# Mutating a nanobody against an Acidobacteriota branching enzyme

The surface this nanobody covers is made mostly of β-strands and their neighboring loops, with hydrophobic side chains lying among charged ones. It belongs to a 1,4-alpha-glucan branching enzyme from Acidobacteriota, and the sequence here may be a single domain of that protein.

Target: MAQSEGLTHTTTDHDEIRHWAEQRGARPARVKSASHRQGHAGMIGLQFPGFPVDELLQPISWDEFFAEFEKNKLALTYQETTVGGLKSNFNKLVTRKGM

Starting nanobody (VHH): QVQLQQSGGGLVQAGGSLRLSCAASGRTSSIFIMGWFRQAPGKEREFVGGIVWINGLTTYADSVRGRFTISRDDAKATVYLQMNSLKPEDTAVYYCATSDSFTGGLNEEQFDIWGQGTQVTVSS

Predicted starting complex, target first:
Amino acid sequence: MAQSEGLTHTTTDHDEIRHWAEQRGARPARVKSASHRQGHAGMIGLQFPGFPVDELLQPISWDEFFAEFEKNKLALTYQETTVGGLKSNFNKLVTRKGM
Amino acid sequence: QVQLQQSGGGLVQAGGSLRLSCAASGRTSSIFIMGWFRQAPGKEREFVGGIVWINGLTTYADSVRGRFTISRDDAKATVYLQMNSLKPEDTAVYYCATSDSFTGGLNEEQFDIWGQGTQVTVSS
Repeated sequence: MAQSEGLTHTTTDHDEIRHWAEQRGARPARVKSASHRQGHAGMIGLQFPGFPVDELLQPISWDEFFAEFEKNKLALTYQETTVGGLKSNFNKLVTRKGM
Repeated sequence: QVQLQQSGGGLVQAGGSLRLSCAASGRTSSIFIMGWFRQAPGKEREFVGGIVWINGLTTYADSVRGRFTISRDDAKATVYLQMNSLKPEDTAVYYCATSDSFTGGLNEEQFDIWGQGTQVTVSS
């Protein structure tokens, strides 16, 4: 699969992020923890269909996702479409560097 | 920055076993997940399996589940791919790769740093 330079966007808007993710069937999730530490169980992410990620991820609510997103001052960088015109699942959580 | 050095591989009869290694060096504290991918001639690169660095949880593609096992040597910042019950269709170049984040589907686009690749050939 060839990745091309598609237009990327960076946002902190919760509705924009939720809309983008849900258009792709993605659900909010956190990485499962092997430790018993509360409140610091792992990083959050988006769980897309079609990969064997259930062993690594725990589904969470959008409320939980965005609580952690704001706590860690994150933004989402994402791509709408690949150069082939298909919906892109590319995304990366980044910190807010003077946004 | 992280560097990845692969070793292992080679020619093996069907039904045999091989172990691949992927040693990480540099800023290994930035590694969040390490994955194994493979690419057979004329095919797209595909995910084989992965391990989350901090907690050791693993996952595998269905085509290798039960035959391949990923492990980590905590002291050496090295992951291994143990490949058992090998089949001719496992013939491919195998790559390890790392990412400093975990944001979805474990496709190759999520991985930033790649090893050089190791040929595995399984004869019938």

Every structure and outcome below reflects a computed picture of the interface, with nothing measured at the bench. Each design is made from, and compared with, the best one so far, called the baseline. Mutations are always in the binder, and numbering runs sequentially along each chain instead of following an antibody scheme.

## CDR2, CDR3 and the target's Phe51 loop

The first design, T59W in CDR2, is predicted to be neutral. Thr59 hydrogen-bonds to the target's Glu55 and Pro52 backbone and rests against Glu55 and Leu56, whereas tryptophan only leans on Pro52. The pose shifts, costing the binder its contacts with target Lys32 and the salt bridge from framework Arg65 to target Glu55. New packing on the target's Phe51, Ala29 and Met43 may offset those losses. Thr59 stays.

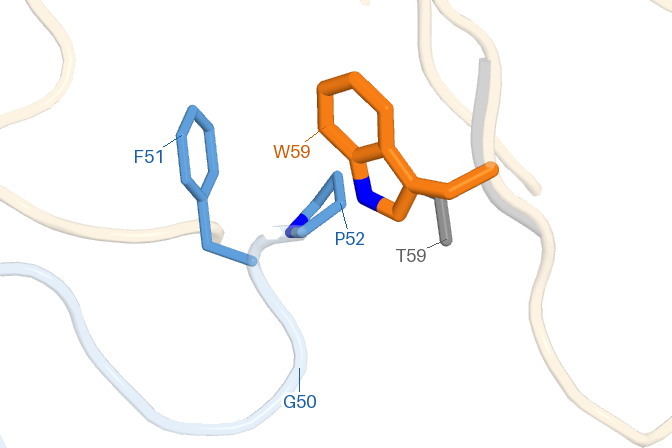
T59W near target Phe51 and Pro52, with the old binder laid onto the new pose, the old side chain in gray, the new one in orange and target residues in blue. Throughout, dashed lines are the polar contacts of just the one model drawn; some don't hold up in repeat predictions, and the text doesn't count them.

G104D, in CDR3, is predicted to diminish binding. Gly104 makes a main-chain hydrogen bond with target Leu46, and with aspartate the binder cannot be placed reliably. A charge may be costly beside this hydrophobic strand, though there are no new contacts to check that against. The mutation is dropped.

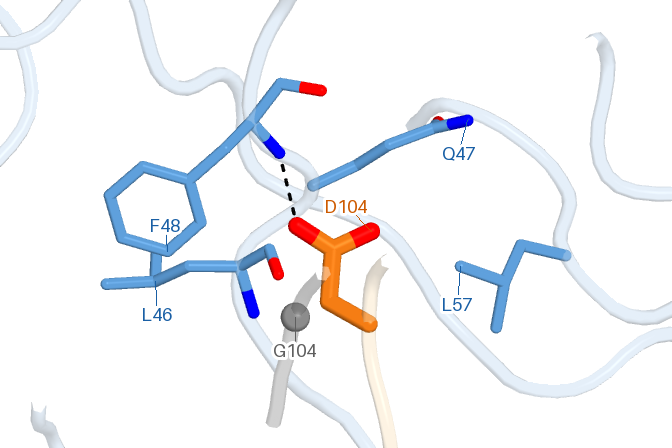
G104D with target Leu46, Gln47, Phe48 and Leu57.

Further along CDR3, N107S leaves predicted binding about the same. Asn107 lies against target Phe51, which the shorter serine hardly reaches, while binder Ile54 picks up target Met43. The asparagine's contact seems to be worth little, and the baseline is unchanged.

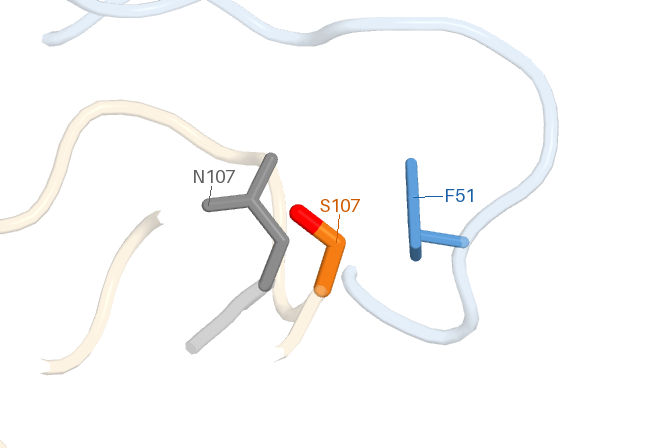
N107S beside target Phe51.

The CDR2 mutation T58E is predicted to be deleterious. Thr58 only grazes the target's Glu55 and Leu56, yet the glutamate design has no dependable pose. Repulsion from Glu55 is one plausible cause. Thr58 is kept.

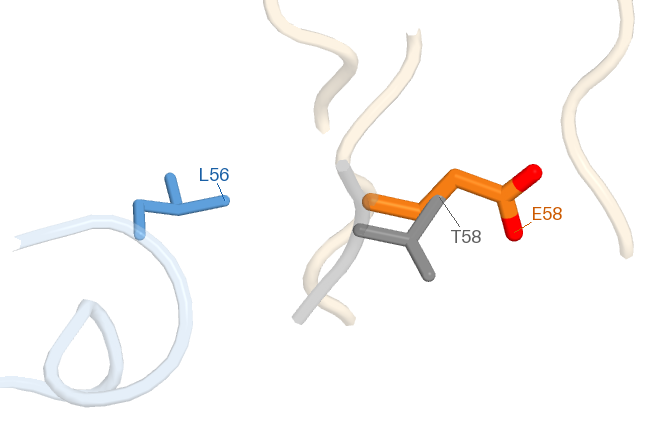
T58E beside target Leu56.

## CDR1 and the far end of CDR3

For F32W in CDR1, the predicted effect is neutral. Phe32 sits against target Val31, while the larger indole meets Met43 instead. Binder Phe102 also gains Met43 but leaves target Leu56 and Leu57, and binder Thr103 loses a hydrogen bond to the target's Asn91 backbone. This looks like an even trade, and it is not carried forward.

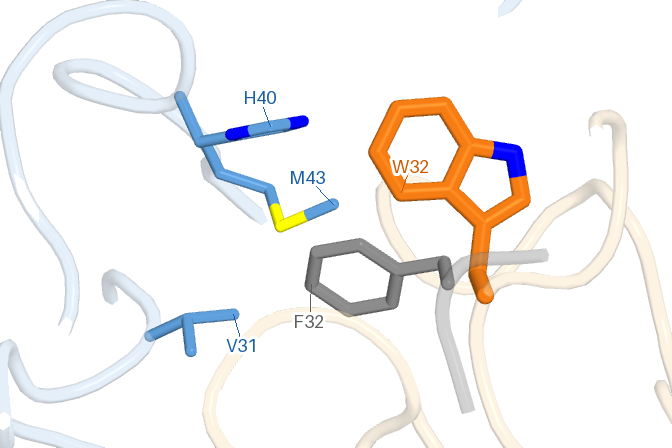
F32W with target Val31, His40 and Met43.

E109W, in CDR3, is predicted to boost binding. Glu109 touches Gln3 near the start of the target chain, whereas tryptophan settles against the loop residue Phe90. Binder Leu57 also gains target Leu56, and binder Thr103 stops packing against target Asn91. Pairing two aromatic side chains probably buries more nonpolar surface than glutamate can. This design becomes the baseline.

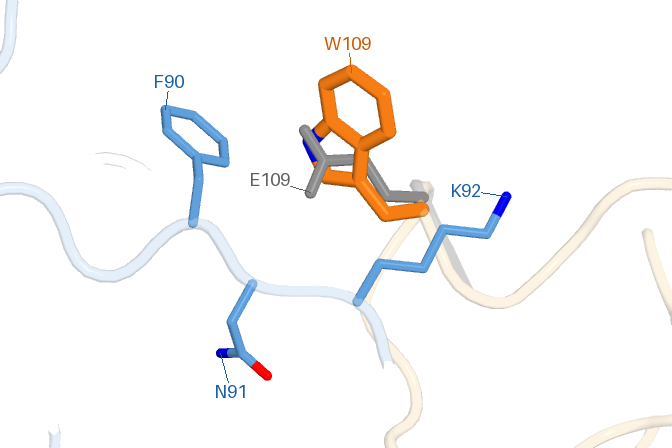
E109W with target Phe90, Asn91 and Lys92, the old binder superimposed on the new pose.

## The target's Glu55 loop, Ile44 strand and Lys32 loop

Back in CDR2, T59V is predicted to destabilize the complex. Valine has nearly the shape of threonine but lacks the hydroxyl that bonds to target Pro52 and Glu55, and no trustworthy pose emerges. Tryptophan gives up those bonds without a penalty, so they are not indispensable. Perhaps valine loses them without finding a compensating arrangement. Thr59 remains.

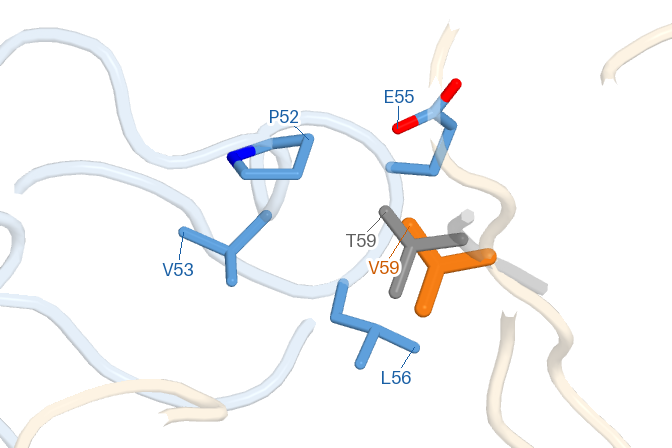
T59V with target Pro52, Val53, Glu55 and Leu56.

The CDR3 design G104Y is predicted to be neutral. In this baseline, Gly104 only brushes target Ile44. Tyrosine hydrogen-bonds to the target's Gly42 backbone and spreads across Gly42, Ile44, Gly45, Leu74 and Leu93. There is evidently room here, which suggests that aspartate's problem is charge more than size. The contacts do not explain why the added packing brings no gain, and glycine stays.

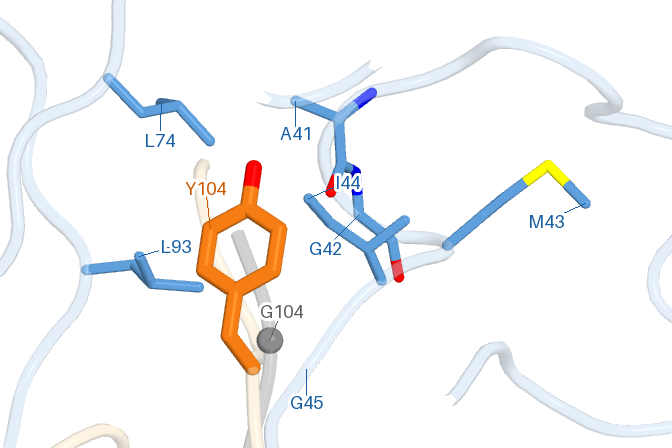
G104Y among target Gly42, Ile44, Gly45, Leu74 and Leu93.

Combining N55S in CDR2 with N107L in CDR3 makes little difference to predicted binding. Asn55 hydrogen-bonds to the target backbone at Lys32, and Asn107 now does so at Asn91. Serine merely skims Lys32 and Ser33, while leucine rests on target Phe51. Elsewhere, binder Thr103 gains target Lys92 and binder Leu57 loses target Leu56. New packing may balance the lost bonds, and neither mutation is kept.

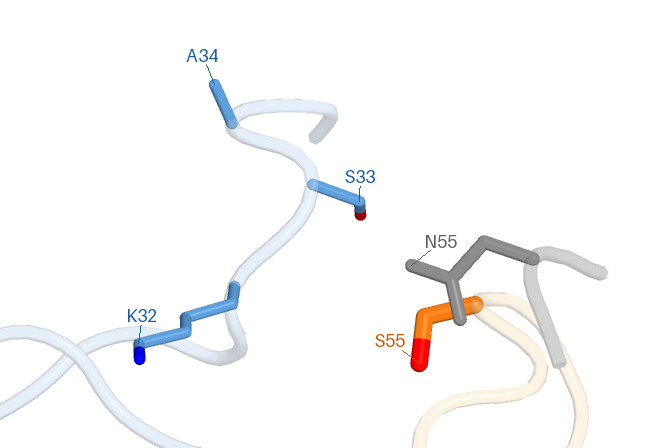
N55S with target Lys32, Ser33 and Ala34.

Together, the CDR3 mutations F102H and G105N are predicted to stabilize the complex. Phe102 has no consistent partner in this baseline, and histidine makes only glancing contact with target Met43. Gly105 scarcely reaches target Ile44, but Asn105 pairs its main chain with that residue, hydrogen-bonds to Asn91 and the Leu46 backbone, and fits against Gly45 and Leu93.

Binder Gly104 also gains a main-chain bond to target Ile44, and framework Phe47 meets target Phe51, although binder Leu57 loses target Leu56. Exposed strand backbone is a natural partner for an amide, so Asn105 offers a plausible explanation, but neither mutation is tested alone. Both enter the baseline.

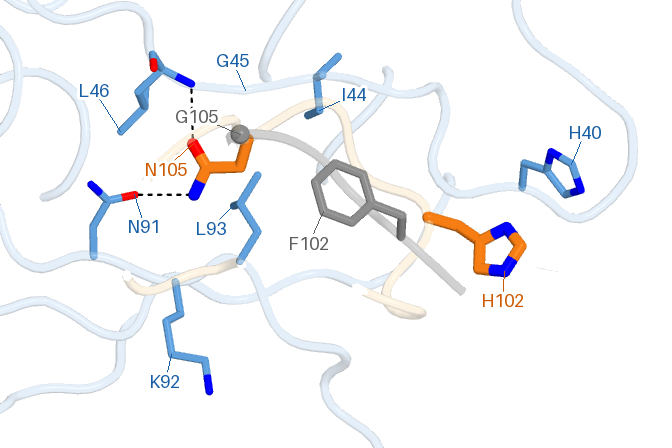
G105N and F102H with target His40, Ile44, Gly45, Leu46, Asn91 and Leu93.

I54Y, in CDR2, is predicted to be beneficial. Ile54 has no lasting contact, whereas tyrosine reaches the target's Val31 and Gln38 and hydrogen-bonds to its Lys32 backbone. Binder Phe47 and Val52 add packing on target Val53 and Val31, respectively. A longer ring with a polar tip seems to suit this partly polar patch, and Tyr54 is carried forward.

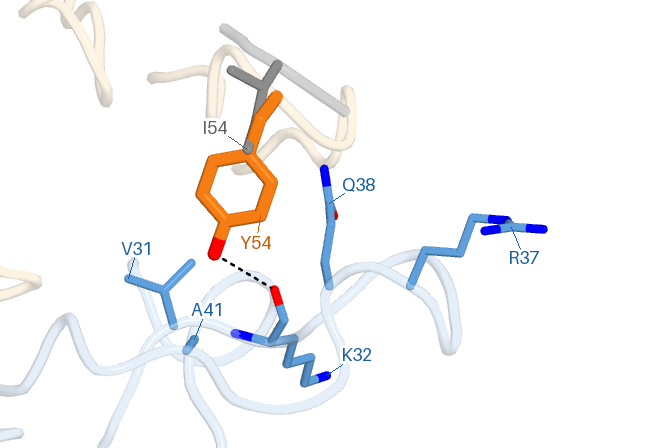
I54Y with target Val31, Lys32 and Gln38.

## The middle of CDR3

The pair T103E and N105W is predicted to diminish binding sharply. Thr103 lies on target Leu93, while glutamate moves to Val94 and Thr95. Tryptophan keeps Leu93 but none of Asn105's hydrogen bonds. Binder Tyr54 also loses its bond to target Lys32, and binder Leu106 leaves target Val53. New contacts with the target's Asn91 and Phe51 and a salt bridge to Lys92 do not compensate. Losing the bonds along the strand is a likely cause, but the blame cannot be divided, and both mutations are discarded.

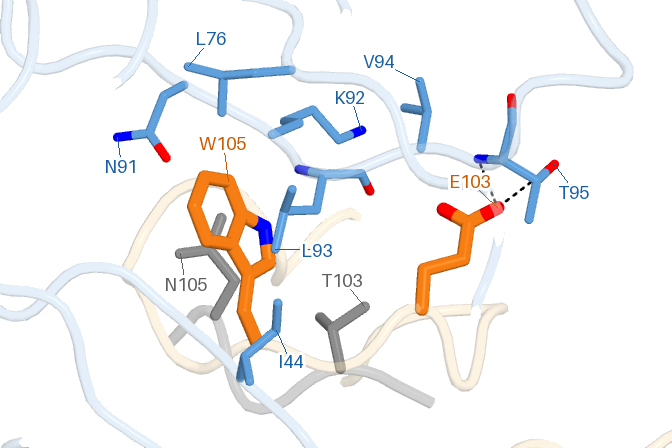
N105W and T103E with target Ile44, Asn91, Leu93, Val94 and Thr95.

With L106I, the prediction is a boost in binding. Leucine and isoleucine touch the same hydrophobic target residues, Val53, Leu56 and Leu57, so the contacts do not account for the gain. The β-branched side chain might fit more snugly or stiffen the loop. Ile106 joins the baseline.

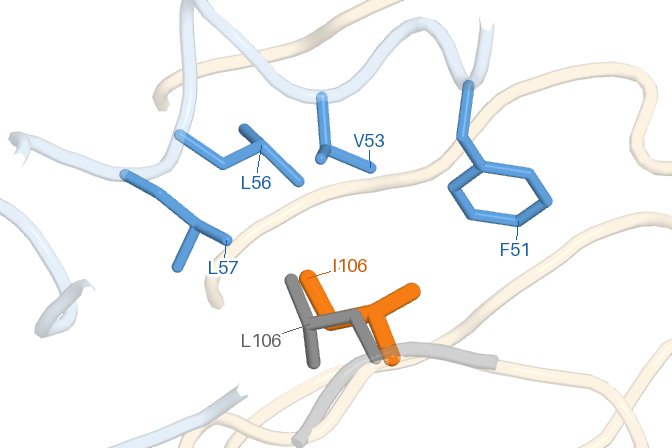
L106I with target Phe51, Val53, Leu56 and Leu57.

## CDR2 between target Lys32 and Leu56

N55Q is predicted to be neutral. Glutamine makes the same hydrogen bond to the target's Lys32 backbone as asparagine. Given the earlier serine design, this position appears tolerant of different polar side chains. Asn55 stays.

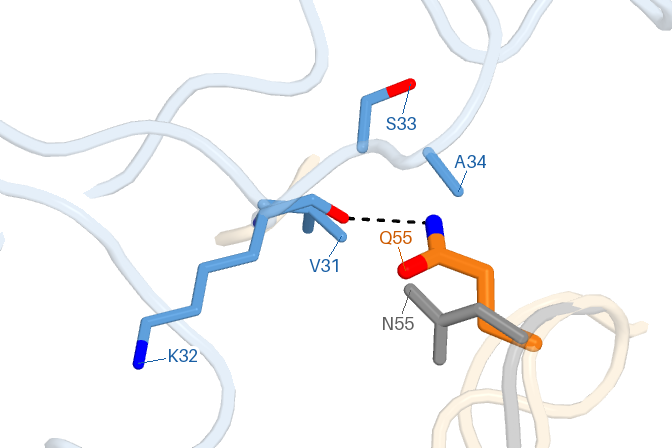
N55Q with target Val31, Lys32, Ser33 and Ala34.

At the base of CDR2, G50R is predicted to destabilize the complex severely. Gly50 is just within reach of target Leu56, and the arginine design yields no reliable placement. A long, charged side chain probably crowds the hydrophobic packing around Leu56. Glycine is retained.

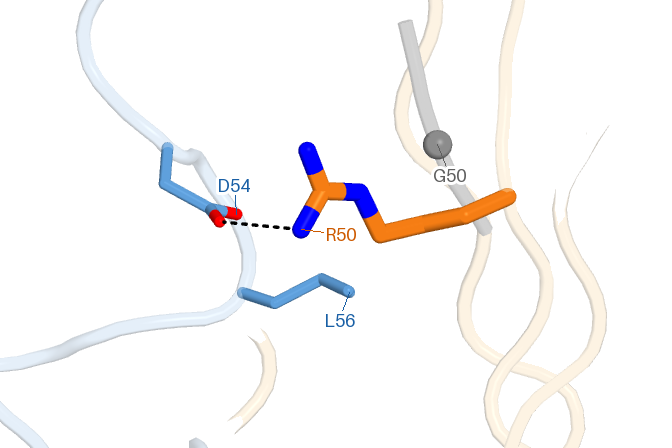
G50R with target Asp54 and Leu56.

A design with T59D in CDR2 and T103I in CDR3 leaves predicted binding essentially unchanged. Asp59 keeps threonine's packing on target Pro52, Val53, Glu55 and Leu56, but its hydrogen bonds now go to the backbone of Asp54 and Glu55. Binder Arg65 loses its salt bridge to Glu55. Ile103 rests on target Leu93 just as threonine does. Substitute hydrogen bonds may explain why aspartate is tolerated at 59 when valine is not. Neither mutation is adopted.

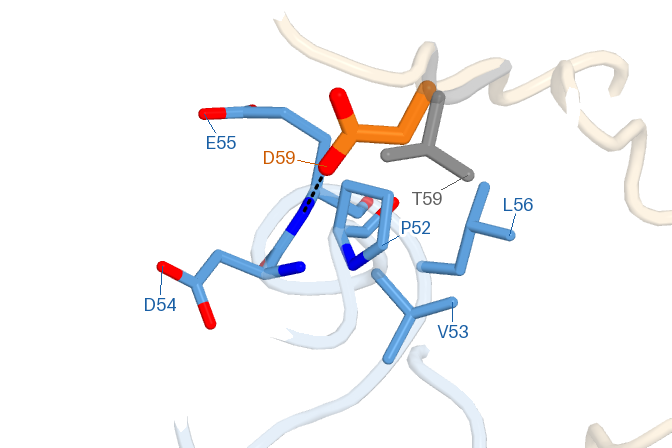
T59D with target Pro52, Val53, Asp54, Glu55 and Leu56.

## The whole interface

The best design carries I54Y, F102H, G105N, L106I and E109W. It is predicted to bind far better than the starting nanobody, with a confidently modelled interface.

Final nanobody: QVQLQQSGGGLVQAGGSLRLSCAASGRTSSIFIMGWFRQAPGKEREFVGGIVWYNGLTTYADSVRGRFTISRDDAKATVYLQMNSLKPEDTAVYYCATSDSHTGNINEWQFDIWGQGTQVTVSS

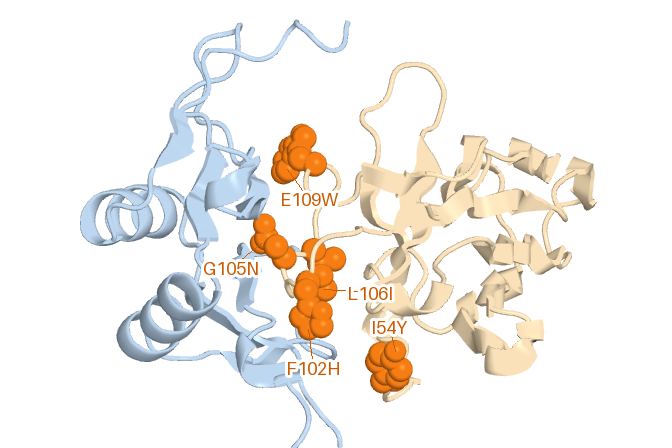
The final complex, with the target in pale blue, the binder in pale orange and side chains that differ from the start as orange spheres.

The predictions favor a CDR3 that hydrogen-bonds along the target's Ile44 strand, with hydrophobic packing on either side. Binder Gly104 and Asn105 supply those bonds, the asparagine having been introduced together with His102, which ends up against target Met43. The predictions also favor isoleucine at 106 for the target's Val53, Leu56 and Leu57, tryptophan at 109 for its Asn89 and Phe90, and threonine or isoleucine at 103 over its Leu93.

In CDR2, tyrosine is preferred at 54, although its contacts do not persist in the final model. Position 59 suits a small hydrogen-bonding side chain facing the target's Pro52 to Leu56 stretch, supported by framework Phe47 and the salt bridge from Arg65. Binder positions 32, 55 and 107 look more forgiving.

The predictions disfavor arginine at 50, glutamate at 58, valine at 59, aspartate at 104, and the combination of Glu103 with Trp105. Extra contact alone, as tyrosine at 104 shows, is not enough to improve predicted binding.